# Reshaping a minibinder against a cold-shock domain protein

The target is a CSD domain-containing protein, named for the cold-shock domain, a small fold known for binding single-stranded nucleic acids. The binder is a helical miniprotein of 73 residues.

Target sequence: MASGKVNWFNNAKGFGFLRVEGYEEDIFVHYSQIEMEGYKTLKAGQLVQFEKIVEGRKGKQAERVSPATTPATDEPLAMTAQKEETA

Starting design: PGPDDPMDKILRGMIEDLKNPKKVSAQLVKEYAMQYKSLERYLKNNGLTEYYDLLDELRELVEKNKKKYGLNQ

Computed backbone of the complex, before any changes:
Amino acid sequence: MASGKVNWFNNAKGFGFLRVEGYEEDIFVHYSQIEMEGYKTLKAGQLVQFEKIVEGRKGKQAERVSPATTPATDEPLAMTAQKEETA
Amino acid sequence: PGPDDPMDKILRGMIEDLKNPKKVSAQLVKEYAMQYKSLERYLKNNGLTEYYDLLDELRELVEKNKKKYGLNQ
């Protein structure tokens, strides 16, 4: 599993782009590759995980994308532990 | 490009939205102008020339609507 951050996602059209460390270009994501129940949607800034980036004739695309299981970046326990509560 | 091609459907759908007076708005045009830049970069970086005609049509509609709504950016 690798991770990335949603740059933006167009819910009405079912597509968007991820920002992935190590890649200079944004990585395309189509709703058909999103693994979740109900509507397959992503939000700008959302952390996701994916199986791989496929490089085919249609460009670089993320496959089997799902919400990240740990929102550690949005809830940085290391930041909190490093600062206020222990000082 | 074909009827089952996600990129073809995306580009044609955005074009149709900008032609539909019930859907088009200043906010939609601002969003599509930003999204168009990402699509252009992606399609050109990957050499996907089969979409360039649709990309050009989308660009023209975005620019036309930016002038219409006073969003010259």

Structures and outcomes alike are computed rather than measured, with each change in binding reflecting how a model judges the predicted interface.

The binder lays its first two helices across target strands bearing the aromatic residues W8, F15, F17, F28 and H30. From helix 1, P6, M7, I10 and M14 cover the target's H30, F28, F15 and K13, while D17 forms a salt bridge with that lysine. From helix 2, M34, Q35 and S38 gather around the target's W8, L39 rests on its F15 and F17, and Y42 reaches from its F17 and F28 to the loop holding K58, G59 and K60. The binder's D5, N46, L48 and Y51 also meet this loop.

Each round makes substitutions in the template, meaning the best design so far, and is judged against it.

## Round 1: Position 39

If the binder is given L to I at position 39, it will likely bind the target about as well as before. Both side chains sit against the target's F15 and F17, and the binder's N46 gains a hydrogen bond to the target's K60 backbone. The rings seem content with either hydrophobic shape. The starting design remains the template.

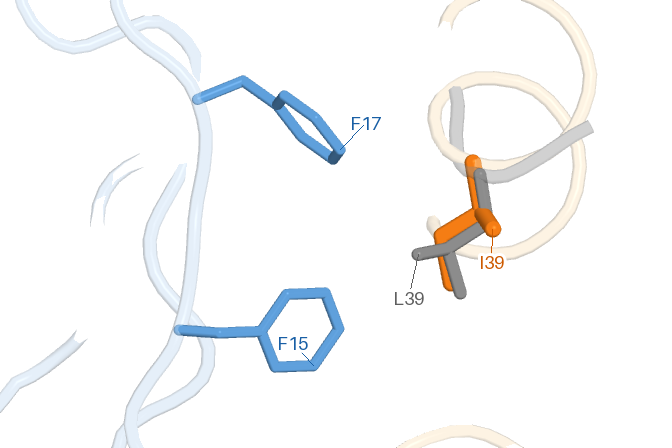
L to I at position 39 beside target F15 and F17, with the old side chain gray, the new one orange and target residues blue. In every panel, a dashed line is a polar contact in that particular model; a bond that most other predictions lack is treated as absent in the text.

## Round 2: Positions 5, 14, 39 and 46

Together, D to R at position 5, M to S at 14, L to W at 39 and N to E at 46 are predicted to render the binder far less sticky toward the target. The original residues form a salt bridge with the target's K58 and touch its K13, F15, F17 and G59. The variant cannot be placed reliably, so its contacts are unknown. Reversing a charge near K58 and shrinking the methionine are plausible costs, but neither is isolated. The template stays.

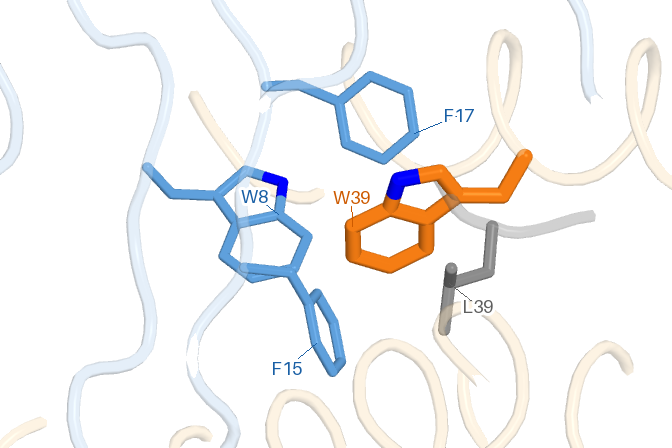
L to W at position 39, with target W8, F15 and F17.

## Round 3: Position 4

If D is changed to G at position 4, binding is likely to be comparable. Neither residue in this opening loop keeps a lasting contact with the target, and the substitution is not kept.

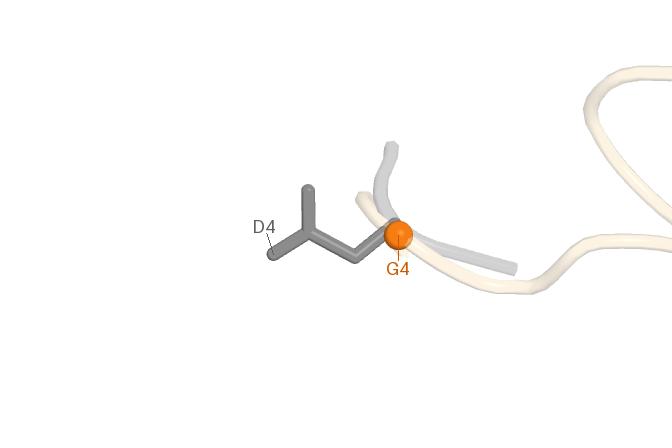
D to G at position 4, with no target residue near enough to draw.

## Round 4: Positions 34, 39, 47 and 49

The binder is modified through M to R at position 34, L to I at 39, G to D at 47 and T to K at 49, and its predicted affinity holds about steady. The binder's R34 gives up methionine's contact with the target's W8, I39 behaves as in round 1, and loop positions 47 and 49 stay clear of the target. The methionine contact may therefore be dispensable. The template is unchanged.

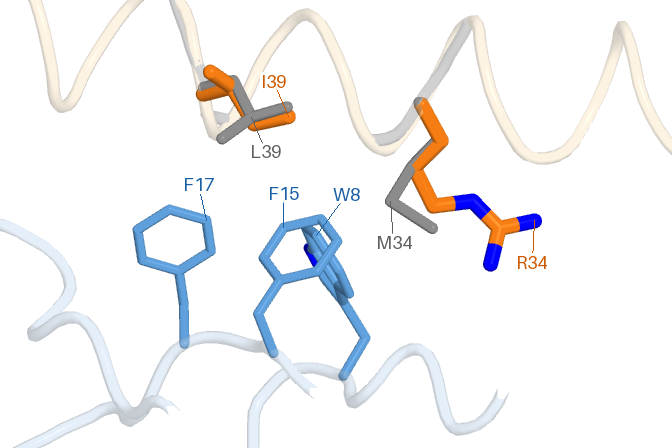
L to I at position 39 and M to R at 34, with target W8, F15 and F17.

## Round 5: Positions 30, 39, 49 and 69

Given K to A at position 30, L to I at 39, T to K at 49 and Y to F at 69, the binder will likely bind much as it did. Only position 39 engages the target, again at F15 and F17. The binder's P6 picks up the target's F28, and the hydrogen bond from round 1 reappears, without evident benefit. Nothing is carried forward.

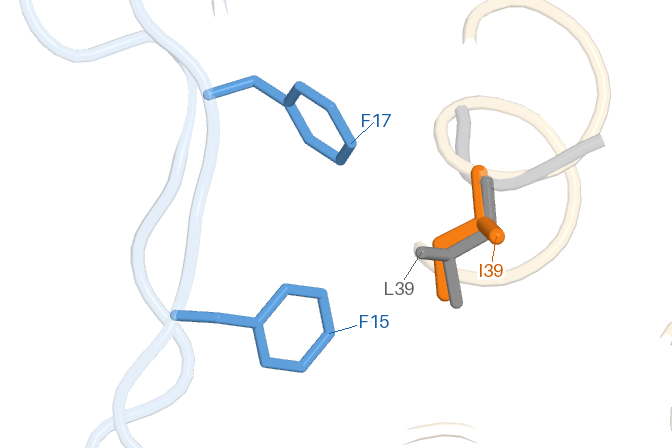
L to I at position 39, with target F15 and F17.

## Round 6: Position 42

In this round, Y to R at position 42 leaves the modelled binder about as sticky as before. Like tyrosine, arginine lies against the target's F17, F28 and G59 and hydrogen bonds to the backbone of its K58 and K60. A long side chain with a flat, hydrogen-donating end can apparently stand in for the ring. The template keeps tyrosine.

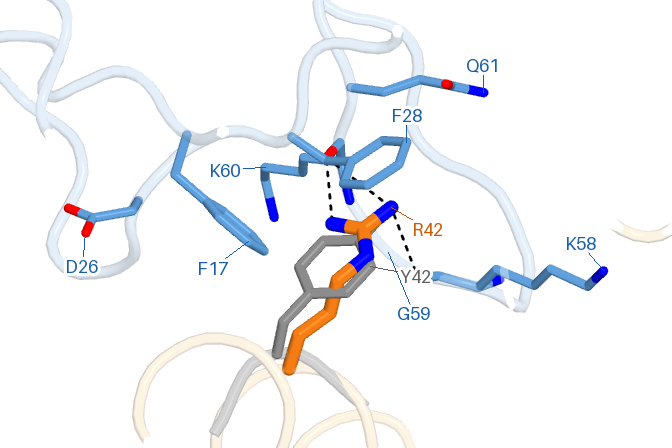
Y to R at position 42, with target F17, D26, F28, K58, G59, K60 and Q61.

## Round 7: Positions 14, 17, 42 and 46

With M to Q at position 14, D to E at 17, Y to Q at 42 and N to Q at 46, binding is likely to be far poorer. The old residues span the target's K13, its phenylalanines and the loop around G59, while the variant yields no trustworthy arrangement. Polar glutamines may cover the rings poorly, though no single substitution can be blamed. All are discarded.

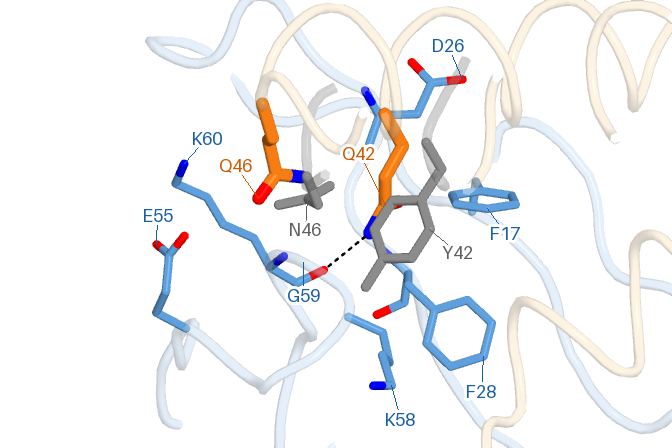
Y to Q at position 42 and N to Q at 46, with target F17, D26, F28, E55, K58, G59 and K60.

## Round 8: Position 10

The binder is altered through I to W at position 10, and its predicted affinity falls. Isoleucine in helix 1 touches the target's F15 and F28, and tryptophan adds K13 and H30. However, the binder's P6, M7 and M14 lose their respective contacts with the target's H30, F28 and F15. The bulky ring seems to gain its reach at its neighbors' expense, and isoleucine stays.

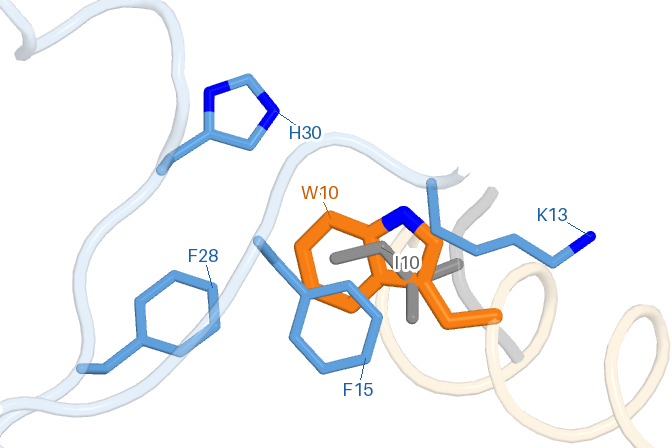
I to W at position 10, with target K13, F15, F28 and H30.

## Round 9: Position 39

If the binder receives L to W at position 39, it will likely bind about the same. Tryptophan keeps the target's F15 and F17 and extends to F28, while the binder's M7 and Y51 settle against the target's K58. There appears to be more room here than at position 10, and this substitution alone does not account for round 2. It is not adopted.

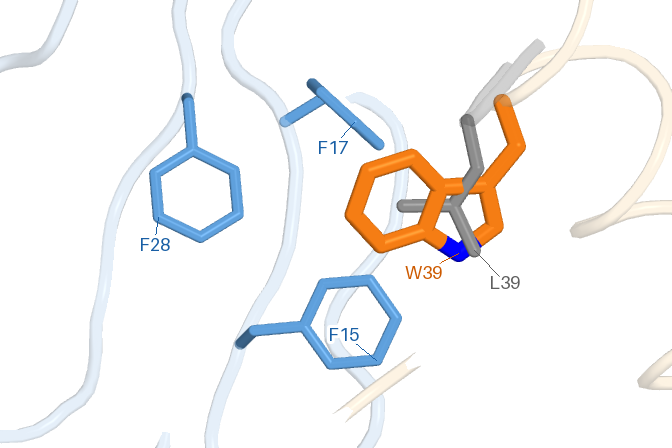
L to W at position 39, with target F15, F17 and F28.

## Round 10: Position 41

Here, R to H at position 41 is expected to make the binder neither noticeably more nor less sticky. Arginine on helix 2 only grazes the target's D26, and histidine holds no contact, so little seems to be at stake. The template stands.

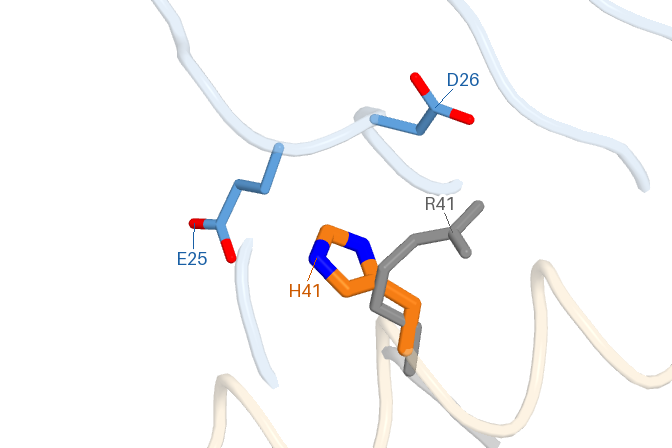
R to H at position 41, with target E25 and D26.

## Round 11: Positions 6, 8, 39 and 42

If P to N at position 6, D to Y at 8, L to I at 39 and Y to W at 42 are made, binding is likely to be better. The binder's N6 still meets the target's H30, I39 still meets its F15 and F17, and position 8 stays off the interface. The new W42 covers the target's F17, F28 and G59, keeping the backbone hydrogen bond to K60 but not to K58. The binder's N46 also bonds to that K60 backbone, while D5 loses its salt bridge.

The broader ring may suit the phenylalanines, but the credit belongs to the group, and I39 alone made little difference. This variant becomes the template.

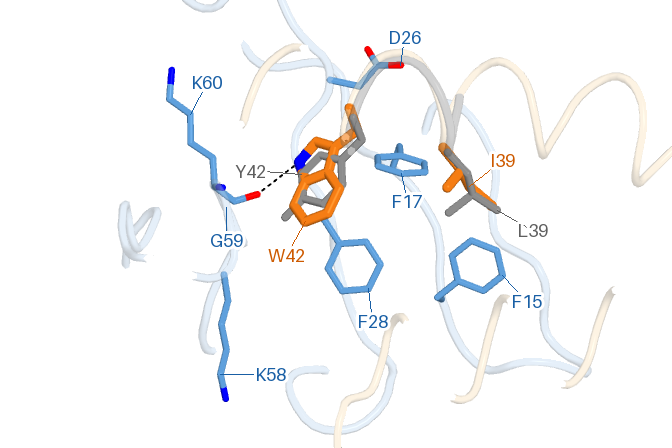
Y to W at position 42 and L to I at 39, with target F15, F17, D26, F28, K58, G59 and K60.

## Round 12: Position 39

The binder is modified through I to K at position 39, and its computed affinity falls sharply. Isoleucine rests on the target's F15 and F17, whereas the lysine variant finds no dependable placement. Burying a charge against those rings is probably too costly. Isoleucine is retained.

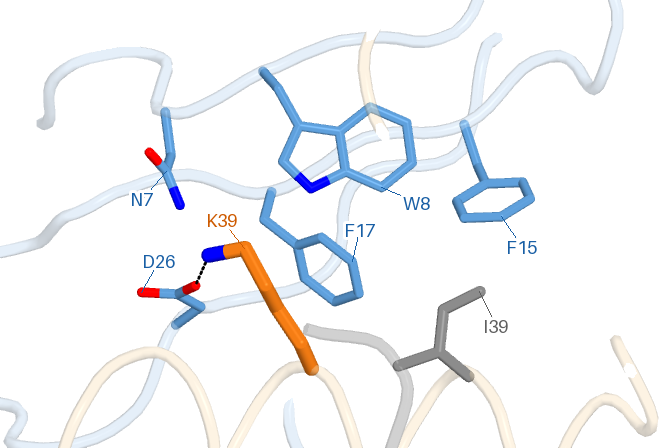
I to K at position 39, with target N7, W8, F15, F17 and D26.

## Round 13: Positions 38, 39, 46 and 48

Given S to R at position 38, I to V at 39, N to Q at 46 and L to T at 48, the binder will likely bind far worse. Its R38 gains a salt bridge with the target's D26 but loses serine's hydrogen bond to W8 and contact with F17. Valine preserves isoleucine's contacts, glutamine drops the bond to the target's K60 backbone, and threonine leaves its K58, merely brushing R57. These losses seem to outweigh the new charge pair, and the template stays.

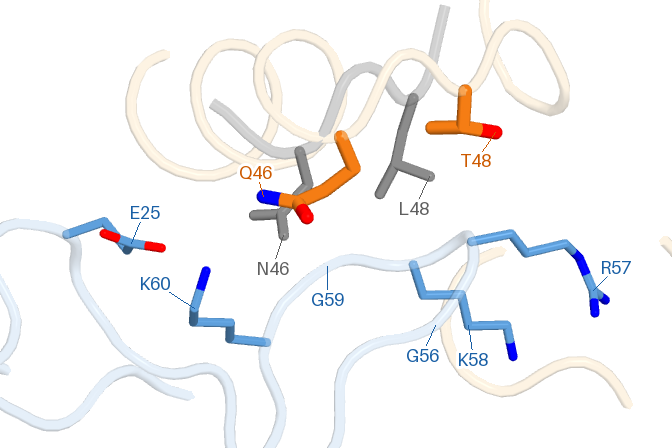
N to Q at position 46 and L to T at 48, with target E25, G56, R57, K58, G59 and K60.

## Round 14: Positions 6, 32, 39 and 46

Together, N to R at position 6, Y to I at 32, I to F at 39 and N to D at 46 render the binder far less sticky in the prediction. Arginine adds a hydrogen bond to the target's H30, position 32 loses only glancing contacts, and phenylalanine keeps the target's F15 and F17. Aspartate trades the backbone bond to the target's K60 for a salt bridge with it, but sits near the negative E25.

The binder's R41 also approaches the target's R19, and its Q35 loses the hydrogen bond to the target's N10. Repulsion between like charges may contribute. The set is dropped.

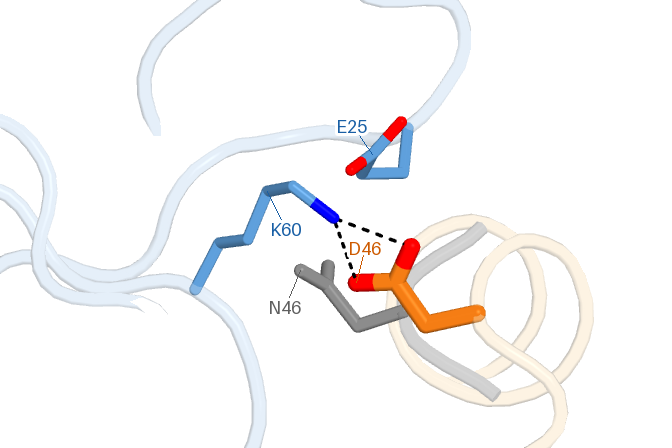
N to D at position 46, with target E25 and K60 and the old binder overlaid on the new pose.

## Round 15: Positions 26, 53, 68 and 72

With A to K at position 26, D to P at 53, K to R at 68 and N to P at 72, binding is likely to be better. These sites in helix 2, helix 3 and the tail hold no stable target contact before or after, so contacts do not explain the gain. All four substitutions enter the template.

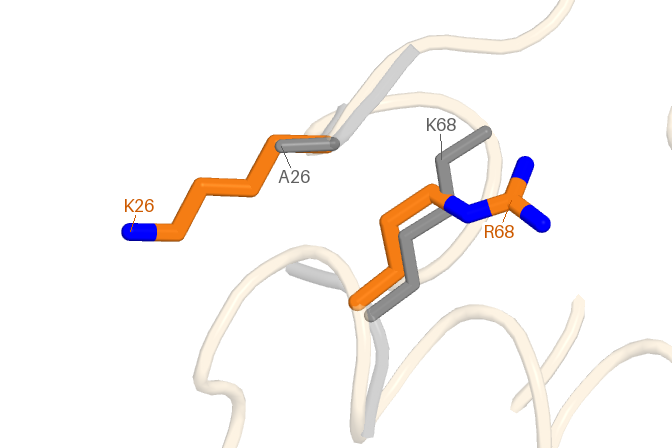
A to K at position 26 and K to R at 68, with no target residue near enough to draw.

## Round 16: Position 51

The binder is changed through Y to E at position 51, and its predicted affinity rises. This loop tyrosine initially bonded to the target's K58, but in the current template it has no persistent contact, and neither does glutamate. Longer-range attraction to the target's positive loop is possible, though the contacts offer no explanation. E51 is carried forward.

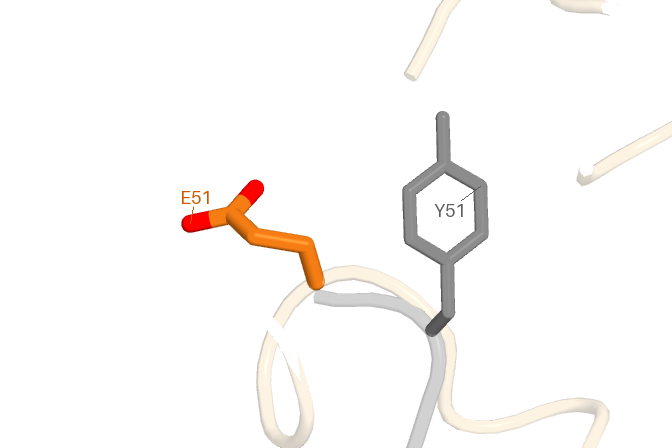
Y to E at position 51, with the old binder overlaid on the new pose and no target residue near enough to draw.

## Round 17: Positions 34, 35, 39 and 48

If the binder is given M to L at position 34, Q to V at 35, I to Y at 39 and L to E at 48, it will likely bind far worse. Leucine replaces packing against the target's W8 with a backbone hydrogen bond, and valine keeps W8 but loses N10. Tyrosine stays on the target's F15 and F17, while glutamate lets go of its K58. The whole binder shifts, which obscures the cause, and its D5 salt bridge, present again in the template, breaks. Nothing is kept.

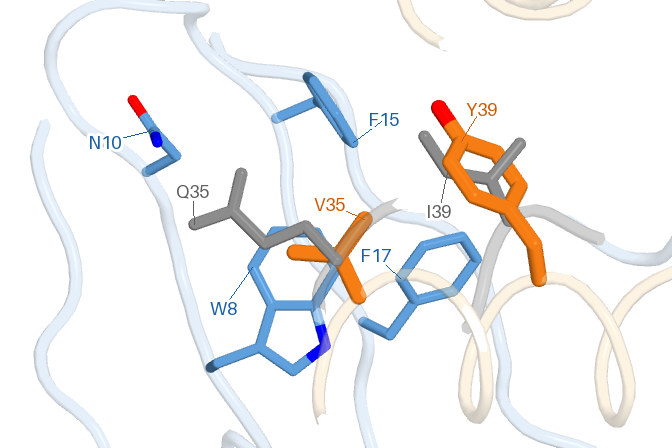
Q to V at position 35 and I to Y at 39, with target W8, N10, F15 and F17.

## Round 18: Positions 6, 14, 45 and 48

In this round, N to S at position 6, M to F at 14, N to L at 45 and L to V at 48 are predicted to make the binder much less sticky. Serine scarcely reaches the target's H30, while the others keep their target partners: K13 and F15, E25, and K58, respectively. The binder's opening loop gains contacts, but its D5 salt bridge and N46 hydrogen bond disappear. Those polar links may matter more than the added packing. The template is unchanged.

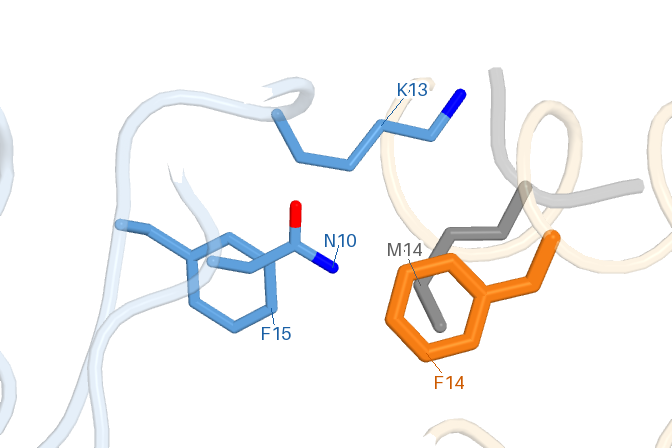
M to F at position 14, with target N10, K13 and F15.

## Round 19: Position 48

If L is changed to P at position 48, binding is likely to be far poorer. Proline loses leucine's contact with the target's K58. Nearby, the binder's N45 leaves the target's E25, and its N46 abandons the target's G59 and K60 for the K58 backbone. Other new contacts with K58 apparently cannot compensate, suggesting that leucine helps seat the end of helix 2. Leucine stays.

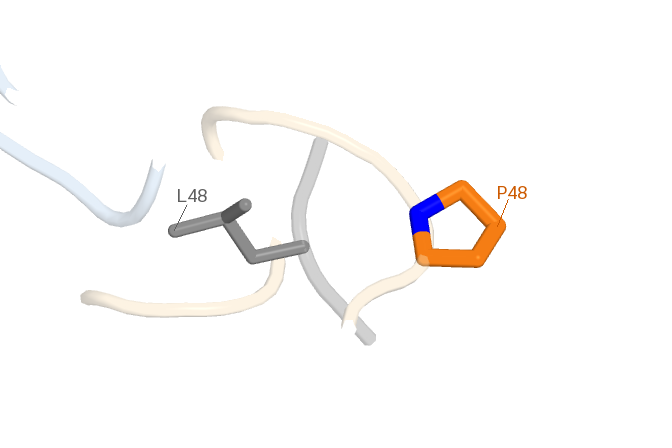
L to P at position 48, with the old binder overlaid on the new pose and no target residue near enough to draw.

## The final design

The best design is the template from round 16, with a confidently modelled interface and far better predicted binding than the start. It carries N6, Y8, I39 and W42 from round 11, K26, P53, R68 and P72 from round 15, and E51.

Final sequence: PGPDDNMYKILRGMIEDLKNPKKVSKQLVKEYAMQYKSIERWLKNNGLTEEYPLLDELRELVEKNKKRYGLPQ

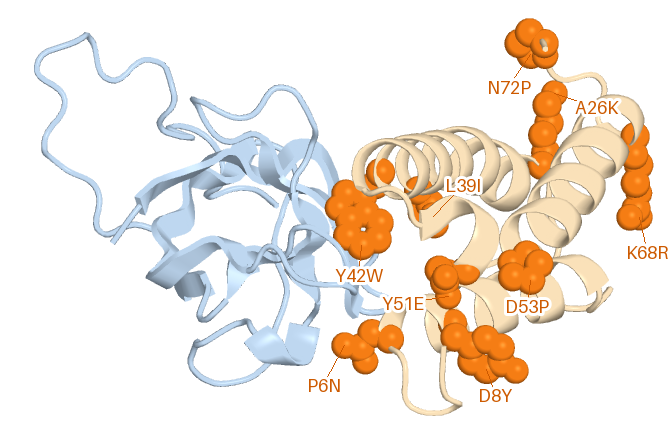
The final complex, with the target pale blue, the binder pale orange and side chains that differ from the start as orange spheres.

## What this target wants

The predictions favor a fitted hydrophobic cover for the target's F15, F17 and F28, supplied by binder positions 7, 10, 14, 39 and 42. Position 10 prefers isoleucine to bulky tryptophan. Position 39 accepts leucine, isoleucine or tryptophan, but not lysine. Position 42 suits a large side chain that both packs and donates a hydrogen bond to the target's backbone.

Around that core, the favored designs keep binder Q35, S38 and N46 for hydrogen bonds to the target's N10, W8 and K60, and binder D5 and D17 opposite the target's lysines. These were only replaced in groups, so their individual worth is uncertain. Leucine is favored at binder position 48, against the target's K58: every variant replacing it fares far worse, although only proline was tested alone.

The predictions argue against crowding helix 1, burying lysine on the rings, disturbing the end of helix 2 and, more tentatively, bringing like charges together. They also reward some changes outside the contact surface, most clearly glutamate at binder position 51.